Interviewer: The target is the bacterial ribosomal silencing factor RsfS: MTNLATKNSDNLREIILEGLSDGKASDLKVFEVRDLTTIADYMVIATGTSTRQVKALSQRVSTLVKDAGYLVHGIEGEIGYEWVLVDVGDVLVHIMHPDTRAFYQLERLWESHVGT

The starting nanobody is: QVQLVETGGGLVQAGGSLRLSCAASGRTALFLPMAWFRQAPGTEREFVALIPPVGNTYYADSVKGRFVISRDNDKNMAYLQMNSLKSEDTAIYYCGAVLPIREDEIGDPDKYSYWGQGTQVTVSS

Structure prediction before any mutation:
């Protein structure tokens, strides 16, 4: 049974995923992290194929979540746009250039099993 | 938004050891690559080591084999274990952080977004 706080973060997640998909982000991954950290319920990682697309995706996400009534707590990486972190409280959104994503392998923070 | 606080500096005899700590606070601190730099009087801030939240560590040639950088992501802490200390290791040590950092930019202090206030390390002969 989903409580109100969980339903609220699920709705936020869906708004963000739809916005990233509409912006043609690639390699979308969603991690449910509420049991792994206290800072968020979900981490979303997406790829923009250029710094221009990374910027556009970050602006799209920020606008969509603000228009839906959510607070953007902060944005990191707005200088170079190789990796932008949009902090929407219950959802952390990482939008990354492919080279940066491959270098940092950030999704390994949350993976609970050894991959294949 | 991210704050960094260094601790653990002090006076130590040559050949001795010291462990520095950097406490990071802020909602996004978990995701930042963290680095140590040092600065002796009359010199520029010099790269020492970097640890990303996941992946490889990096060291300056002058400290390889003597210093070990580590990280506790649960506590948002980075550590610098300094062994076999020499007089030329005397400096103010600064913790820095950035999102993102390219491998060829690791040694450039101008690329880092956040800095602590520094902690003094003095190695006596």
């Amino acid at each position: 049974m989903t409580n109100l706080a969980t339903k609220n973060s699920d709705n936020l997640r869906e708004i963000i995923l739809e916005g990233l998909s509409d912006g043609k982000a690639s390699d979308l991954k969603v991690f449910e992290v509420r049991d792994l950290t206290t800072i968020a319920d979900y981490m979303v990682i997406a790829t923009g194929t250029s710094t221009r697309q990374v910027k556009a995706l970050s602006q799209r996400v920020s606008t969509l979540v603000k228009d839906a009534g959510y607070l953007v707590h902060g944005i990191e990486g707005e200088i170079g746009y190789e990796w932008v972190l949009v902090d929407v409280g219950d959802v952390l959104v990482h939008i990354m250039h492919p080279d940066t994503r491959a270098f940092y392998q950030l999704e390994r923070l949350w993976e609970s099993h050894v991959g294949t | 938004q991210v704050q960094l606080v260094e601790t653990g500096g002090g006076l130590v005899q040559a050949g001795g050891s010291l462990r520095l700590s950097c406490a990071a606070s802020g909602r996004t601190a978990l995701f930042l690559p963290m680095a140590w730099f040092r600065q002796a009087p009359g010199t520029e801030r010099e790269f020492v080591a970097l640890i990303p939240p996941v992946g490889n560590t990096y060291y300056a040639d002058s400290v390889k084999g003597r210093f070990v950088i580590s990280r506790d992501n649960d506590k948002n802490m980075a550590y610098l274990q300094m062994n076999s200390l020499k007089s030329e290791d005397t400096a103010i040590y600064y913790c820095g952080a950035v999102l993102p950092i390219r491998e060829d930019e690791i040694g450039d202090p101008d690329k880092y977004s956040y800095w602590g206030q520094g902690t003094q390390v003095t190695v006596s002969s």

Every structure and outcome here is a computed prediction, not a laboratory measurement.

With residues numbered sequentially along each chain, is there any binding penalty from I101N in the binder's CDR3?

Designer: None predicted, and no bonus either. I101 makes a backbone hydrogen bond to target Y104, whereas asparagine only grazes target T100. That bond seems dispensable here. The starting design remains the template, our best so far.

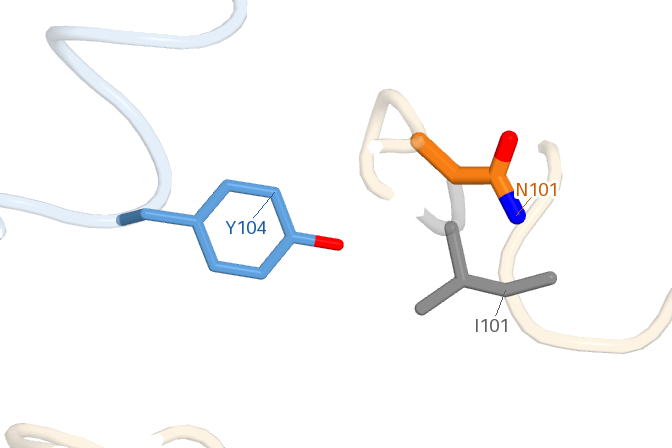
I101N beside target Y104, with the old side chain gray, the new one orange and target residues blue. Here and below, any dashes link polar atoms that lie close in one sampled model; the text counts only contacts that most of the models share.

Interviewer: L99F, also in CDR3: keep or toss, binding-wise?

Designer: Either. Predicted binding is about the same, so the template stays. Phenylalanine retains leucine's contacts with target E76, W83 and L85 and adds G77. The site appears to accept a ring without rewarding it.

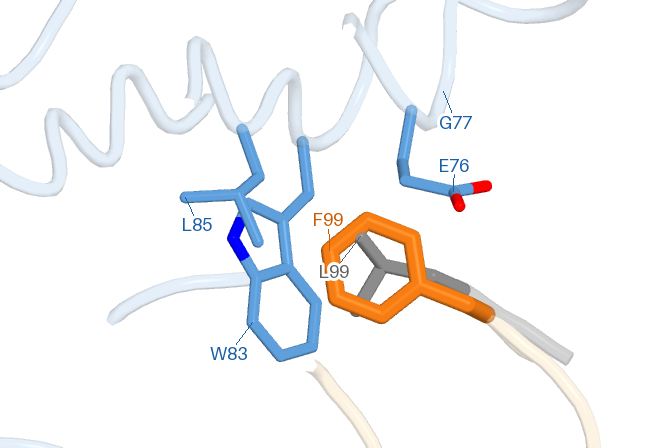
L99F with target E76, G77, W83 and L85.

Interviewer: Is P52F in CDR2 harmful or helpful?

Designer: Neither, by prediction. Proline rests against target Y104, and phenylalanine reaches F103 as well, while binder T28 stops packing against target E76. The extra aromatic contact brings no net gain, and proline stays.

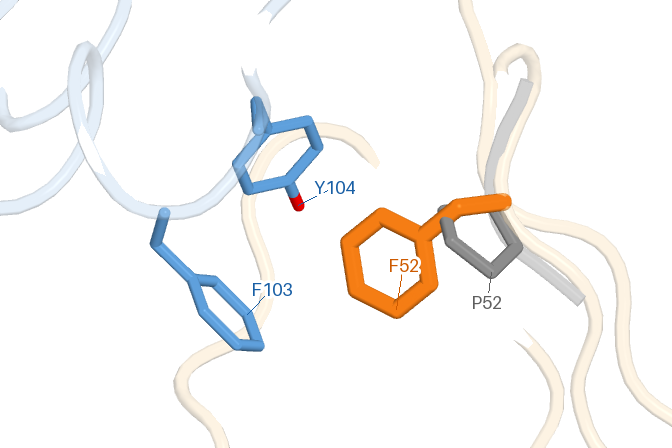
P52F with target F103 and Y104.

Interviewer: Would you expect R27S in CDR1 to loosen the binder's hold?

Designer: Yes, the modelled hold loosens. Arginine forms a salt bridge with target D87, lies against H73 and hydrogen-bonds to the backbone of I39 and G89. Serine manages only a hydrogen bond to D87, probably lacking the reach and charge for more.

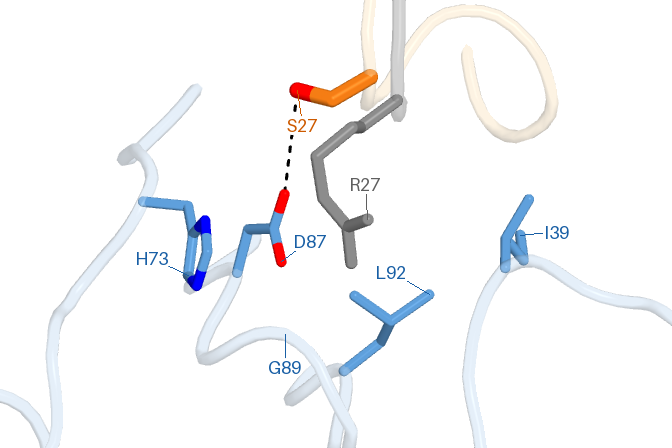
R27S with target I39, H73, D87, G89 and L92.

Interviewer: What does L30Q/F31H/L99I, spanning CDR1 and CDR3, do to binding?

Designer: It weakens predicted binding. Binder F31 sits in a largely hydrophobic patch formed by target I39, M43, L85, L92, H94, L106, L109 and W110. The smaller, more polar histidine keeps only M43, H94 and W110. Binder Q30 merely brushes target I39, where leucine packed, and I99 loses target W83 and L85. Reduced hydrophobic packing is the likely cause, but the trial isolates no single mutation.

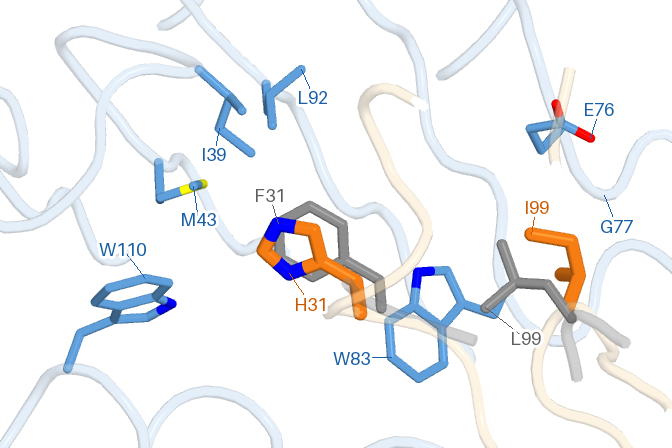
F31H/L99I with target I39, M43, E76, G77, W83, L92 and W110.

Interviewer: Is L30Y in CDR1 predicted to strengthen or weaken binding?

Designer: Neither; predicted binding stays about the same. Tyrosine keeps leucine's contact with target I39 and adds L109 and W110, but binder F31 loses target L106. These changes may offset each other, and the template keeps leucine.

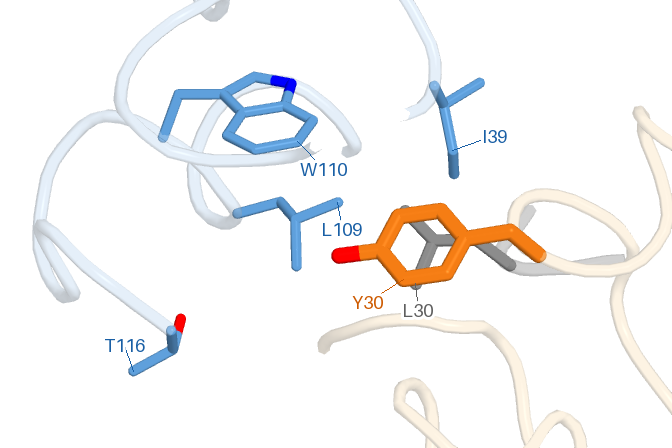
L30Y with target I39, L109, W110 and T116.

Interviewer: Any binding penalty from R27Y?

Designer: Yes, a predicted penalty. Tyrosine lies against target E76 and D87, but arginine's salt bridge and bonds to the target backbone disappear, as does the hydrogen bond from binder T28 to target E76. Bulk seems no substitute for arginine's charged tip.

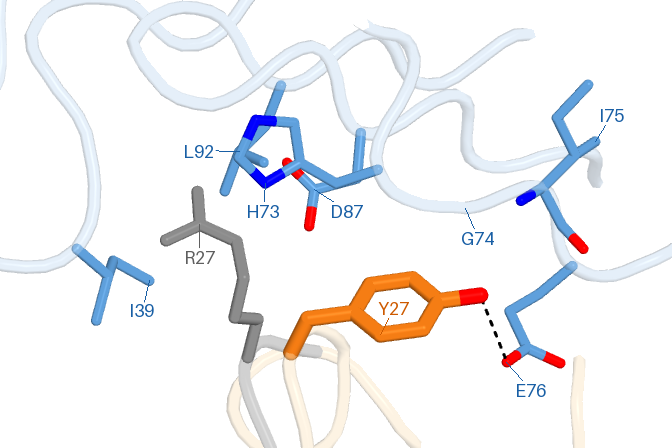
R27Y with target I39, H73, G74, I75, E76, D87 and L92.

Interviewer: P100H in CDR3: keep or toss?

Designer: Keep; predicted binding improves, and this becomes the template. Proline contacts only target W83. Histidine retains that, packs against target E82, T100 and Y104, and hydrogen-bonds to E82 and Y104. A ring with polar nitrogens plausibly suits this mixed aromatic and acidic surface. Meanwhile, binder F31 gains target W83 and loses L85 and L106.

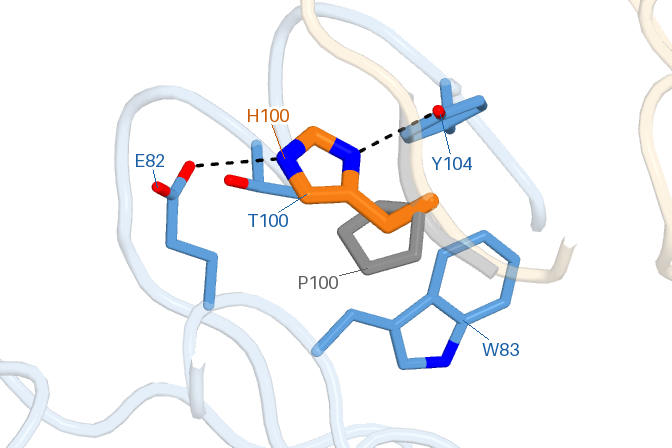
P100H with target E82, W83, T100 and Y104.

Interviewer: Is H100L/I101V/E103D, all in CDR3, harmful or helpful?

Designer: Very harmful, according to the prediction. Leucine cannot make histidine's hydrogen bonds, and it loses target W83 and T100. Binder V101 lacks the earlier backbone bond to target Y104, and D103 loses glutamate's contact with target F103. Losing histidine probably contributes, though the three effects cannot be separated.

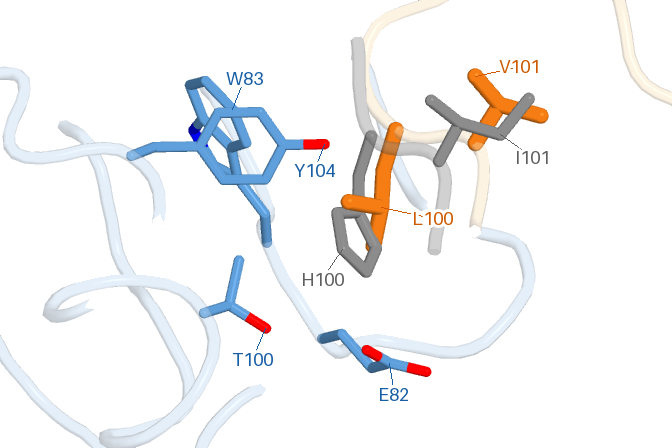
H100L/I101V with target E82, W83, T100 and Y104.

Interviewer: Would you expect R27H/T28F/E103I, across CDR1 and CDR3, to loosen the hold?

Designer: Yes, it is predicted to loosen greatly. Histidine hydrogen-bonds to target D87 but lacks arginine's salt bridge and backbone bonds. Phenylalanine replaces threonine's hydrogen bond to target E76 with packing, while isoleucine still touches target F103. The lost polar contacts may together explain the drop.

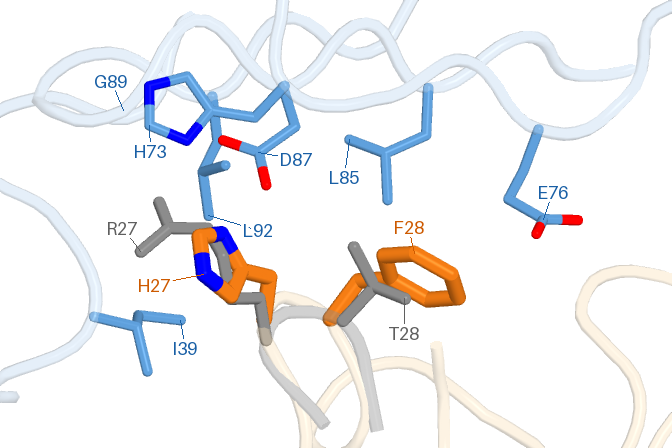
R27H/T28F with target I39, H73, E76, L85, D87, G89 and L92.

Interviewer: What does L99I alone do to binding?

Designer: It weakens computed binding. Isoleucine touches target E76, W83 and L85 just as leucine does, although binder E103 loses target F103. The contacts don't clearly explain this. Since phenylalanine was tolerated, branching next to the backbone may fit poorly.

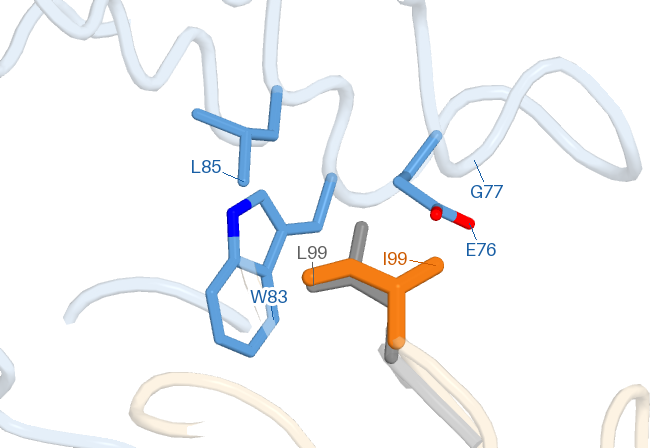
L99I with target E76, G77, W83 and L85.

Interviewer: Is F31Y in CDR1 predicted to strengthen or weaken binding?

Designer: Predicted to weaken it sharply. The ring stays in its patch, losing target I39 and gaining L85 and L106, but its hydroxyl shows no hydrogen bond to the target. Burying an unpaired polar group could be costly. Elsewhere, binder T28 loses its bond to target E76, H100 loses target T100, and E103 loses target F103.

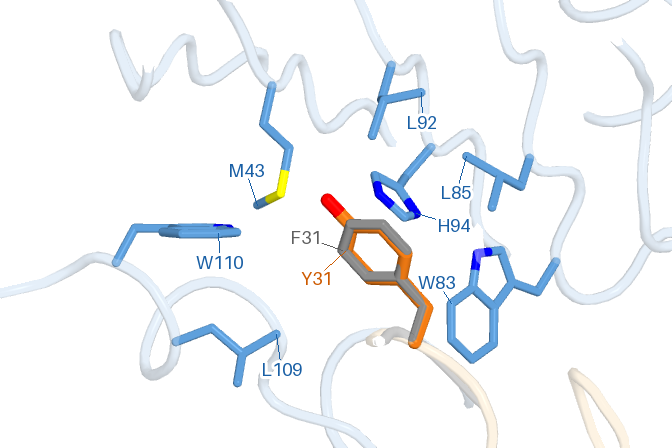
F31Y with target M43, W83, L85, L92, H94, L109 and W110.

Interviewer: Any binding penalty from T28N in CDR1?

Designer: Yes, a penalty is predicted. Both side chains touch target L85, but asparagine hydrogen-bonds to target D87 instead of E76. D87 already pairs with binder R27, so this may be a poor exchange.

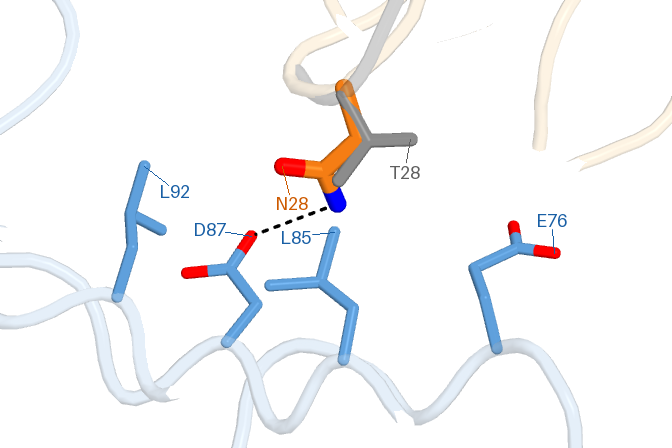
T28N with target E76, L85, D87 and L92.

Interviewer: P33N in CDR1: keep or toss?

Designer: Keep; predicted binding improves greatly, and it joins P100H in the template. Proline simply rests against target Y104, while asparagine hydrogen-bonds to it. Binder P53 now meets Y104 too, and F31 regains target L85. The new bond and packing apparently outweigh losing the bond from binder T28 to target E76. Removing proline might also let the loop settle differently.

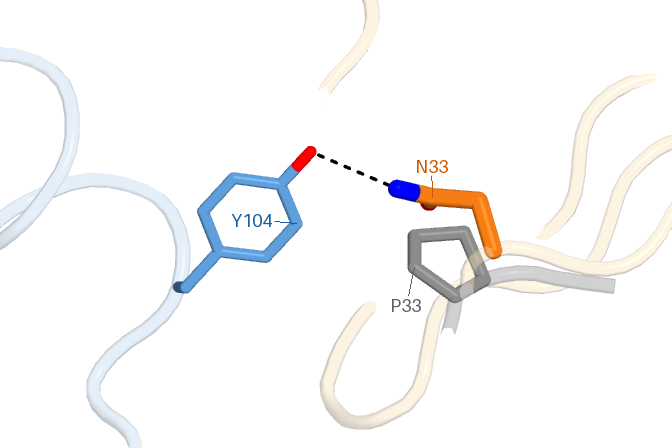
P33N with target Y104.

Interviewer: Is R27M harmful or helpful?

Designer: Harmful, as modelled. Methionine contacts only target I39, giving up the salt bridge to D87 and the backbone bonds to I39 and G89. It is long and flexible like arginine, which suggests that reach without charge and hydrogen-bond donors is insufficient.

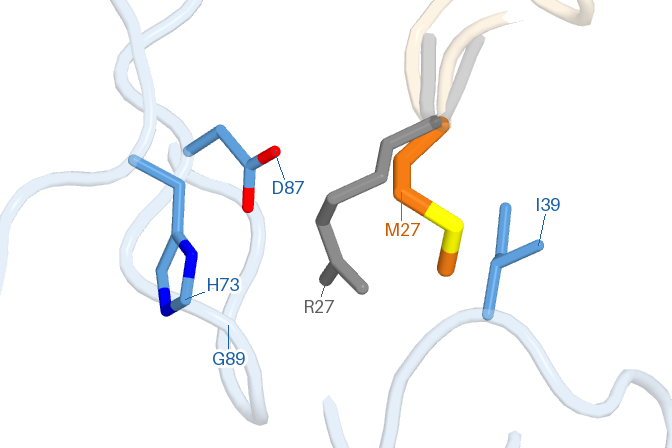
R27M with target I39, H73, D87 and G89.

Interviewer: Would you expect L32F/E103P/S113R, in CDR1 and CDR3, to loosen the hold?

Designer: No, the predicted hold tightens, and all three are carried forward. None of the replaced residues has a lasting target contact in this template. Now binder F32 lies against target E76, P103 meets target F103, and R113 forms a salt bridge with target E76. Added packing and charge pairing could both help, but no mutation can be credited alone.

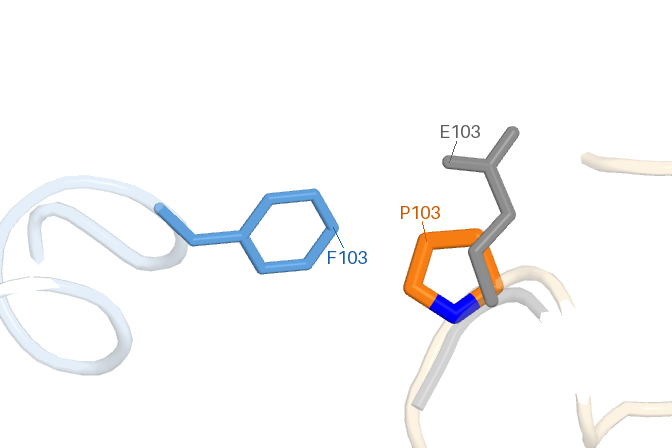
E103P with target F103.

Interviewer: Which design is best overall?

Designer: The one carrying L32F/P33N/P100H/E103P/S113R. It is predicted to bind far better than the start, with a confidently modelled interface: QVQLVETGGGLVQAGGSLRLSCAASGRTALFFNMAWFRQAPGTEREFVALIPPVGNTYYADSVKGRFVISRDNDKNMAYLQMNSLKSEDTAIYYCGAVLHIRPDEIGDPDKYRYWGQGTQVTVSS

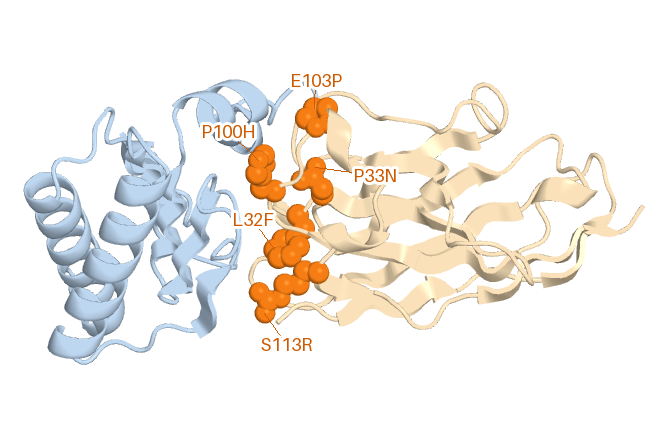
The final complex, with the target pale blue, the binder pale orange and side chains that differ from the start as orange spheres.

Interviewer: So what does this target want from a binder?

Designer: The predictions favor two anchors in CDR1. One is arginine at 27, pairing with target D87 and the backbone of I39 and G89. The other is phenylalanine at 31, in the hydrophobic patch around target M43, L92, L109 and W110. They also favor hydrogen-bonding partners for target Y104: asparagine at binder position 33, and histidine at 100, which also engages target E82. Binder F32, P103 and R113 are favored as a set, facing target E76 and F103.

Threonine is preferred to asparagine at binder position 28, and leucine or phenylalanine suits 99. Positions 30, 52 and 101 each tolerate the single mutation tried, without gain. The predictions argue against replacing R27, putting a polar ring at 31 or using isoleucine at 99, and they give no reward for simply adding aromatic bulk at 30, 52 or 99.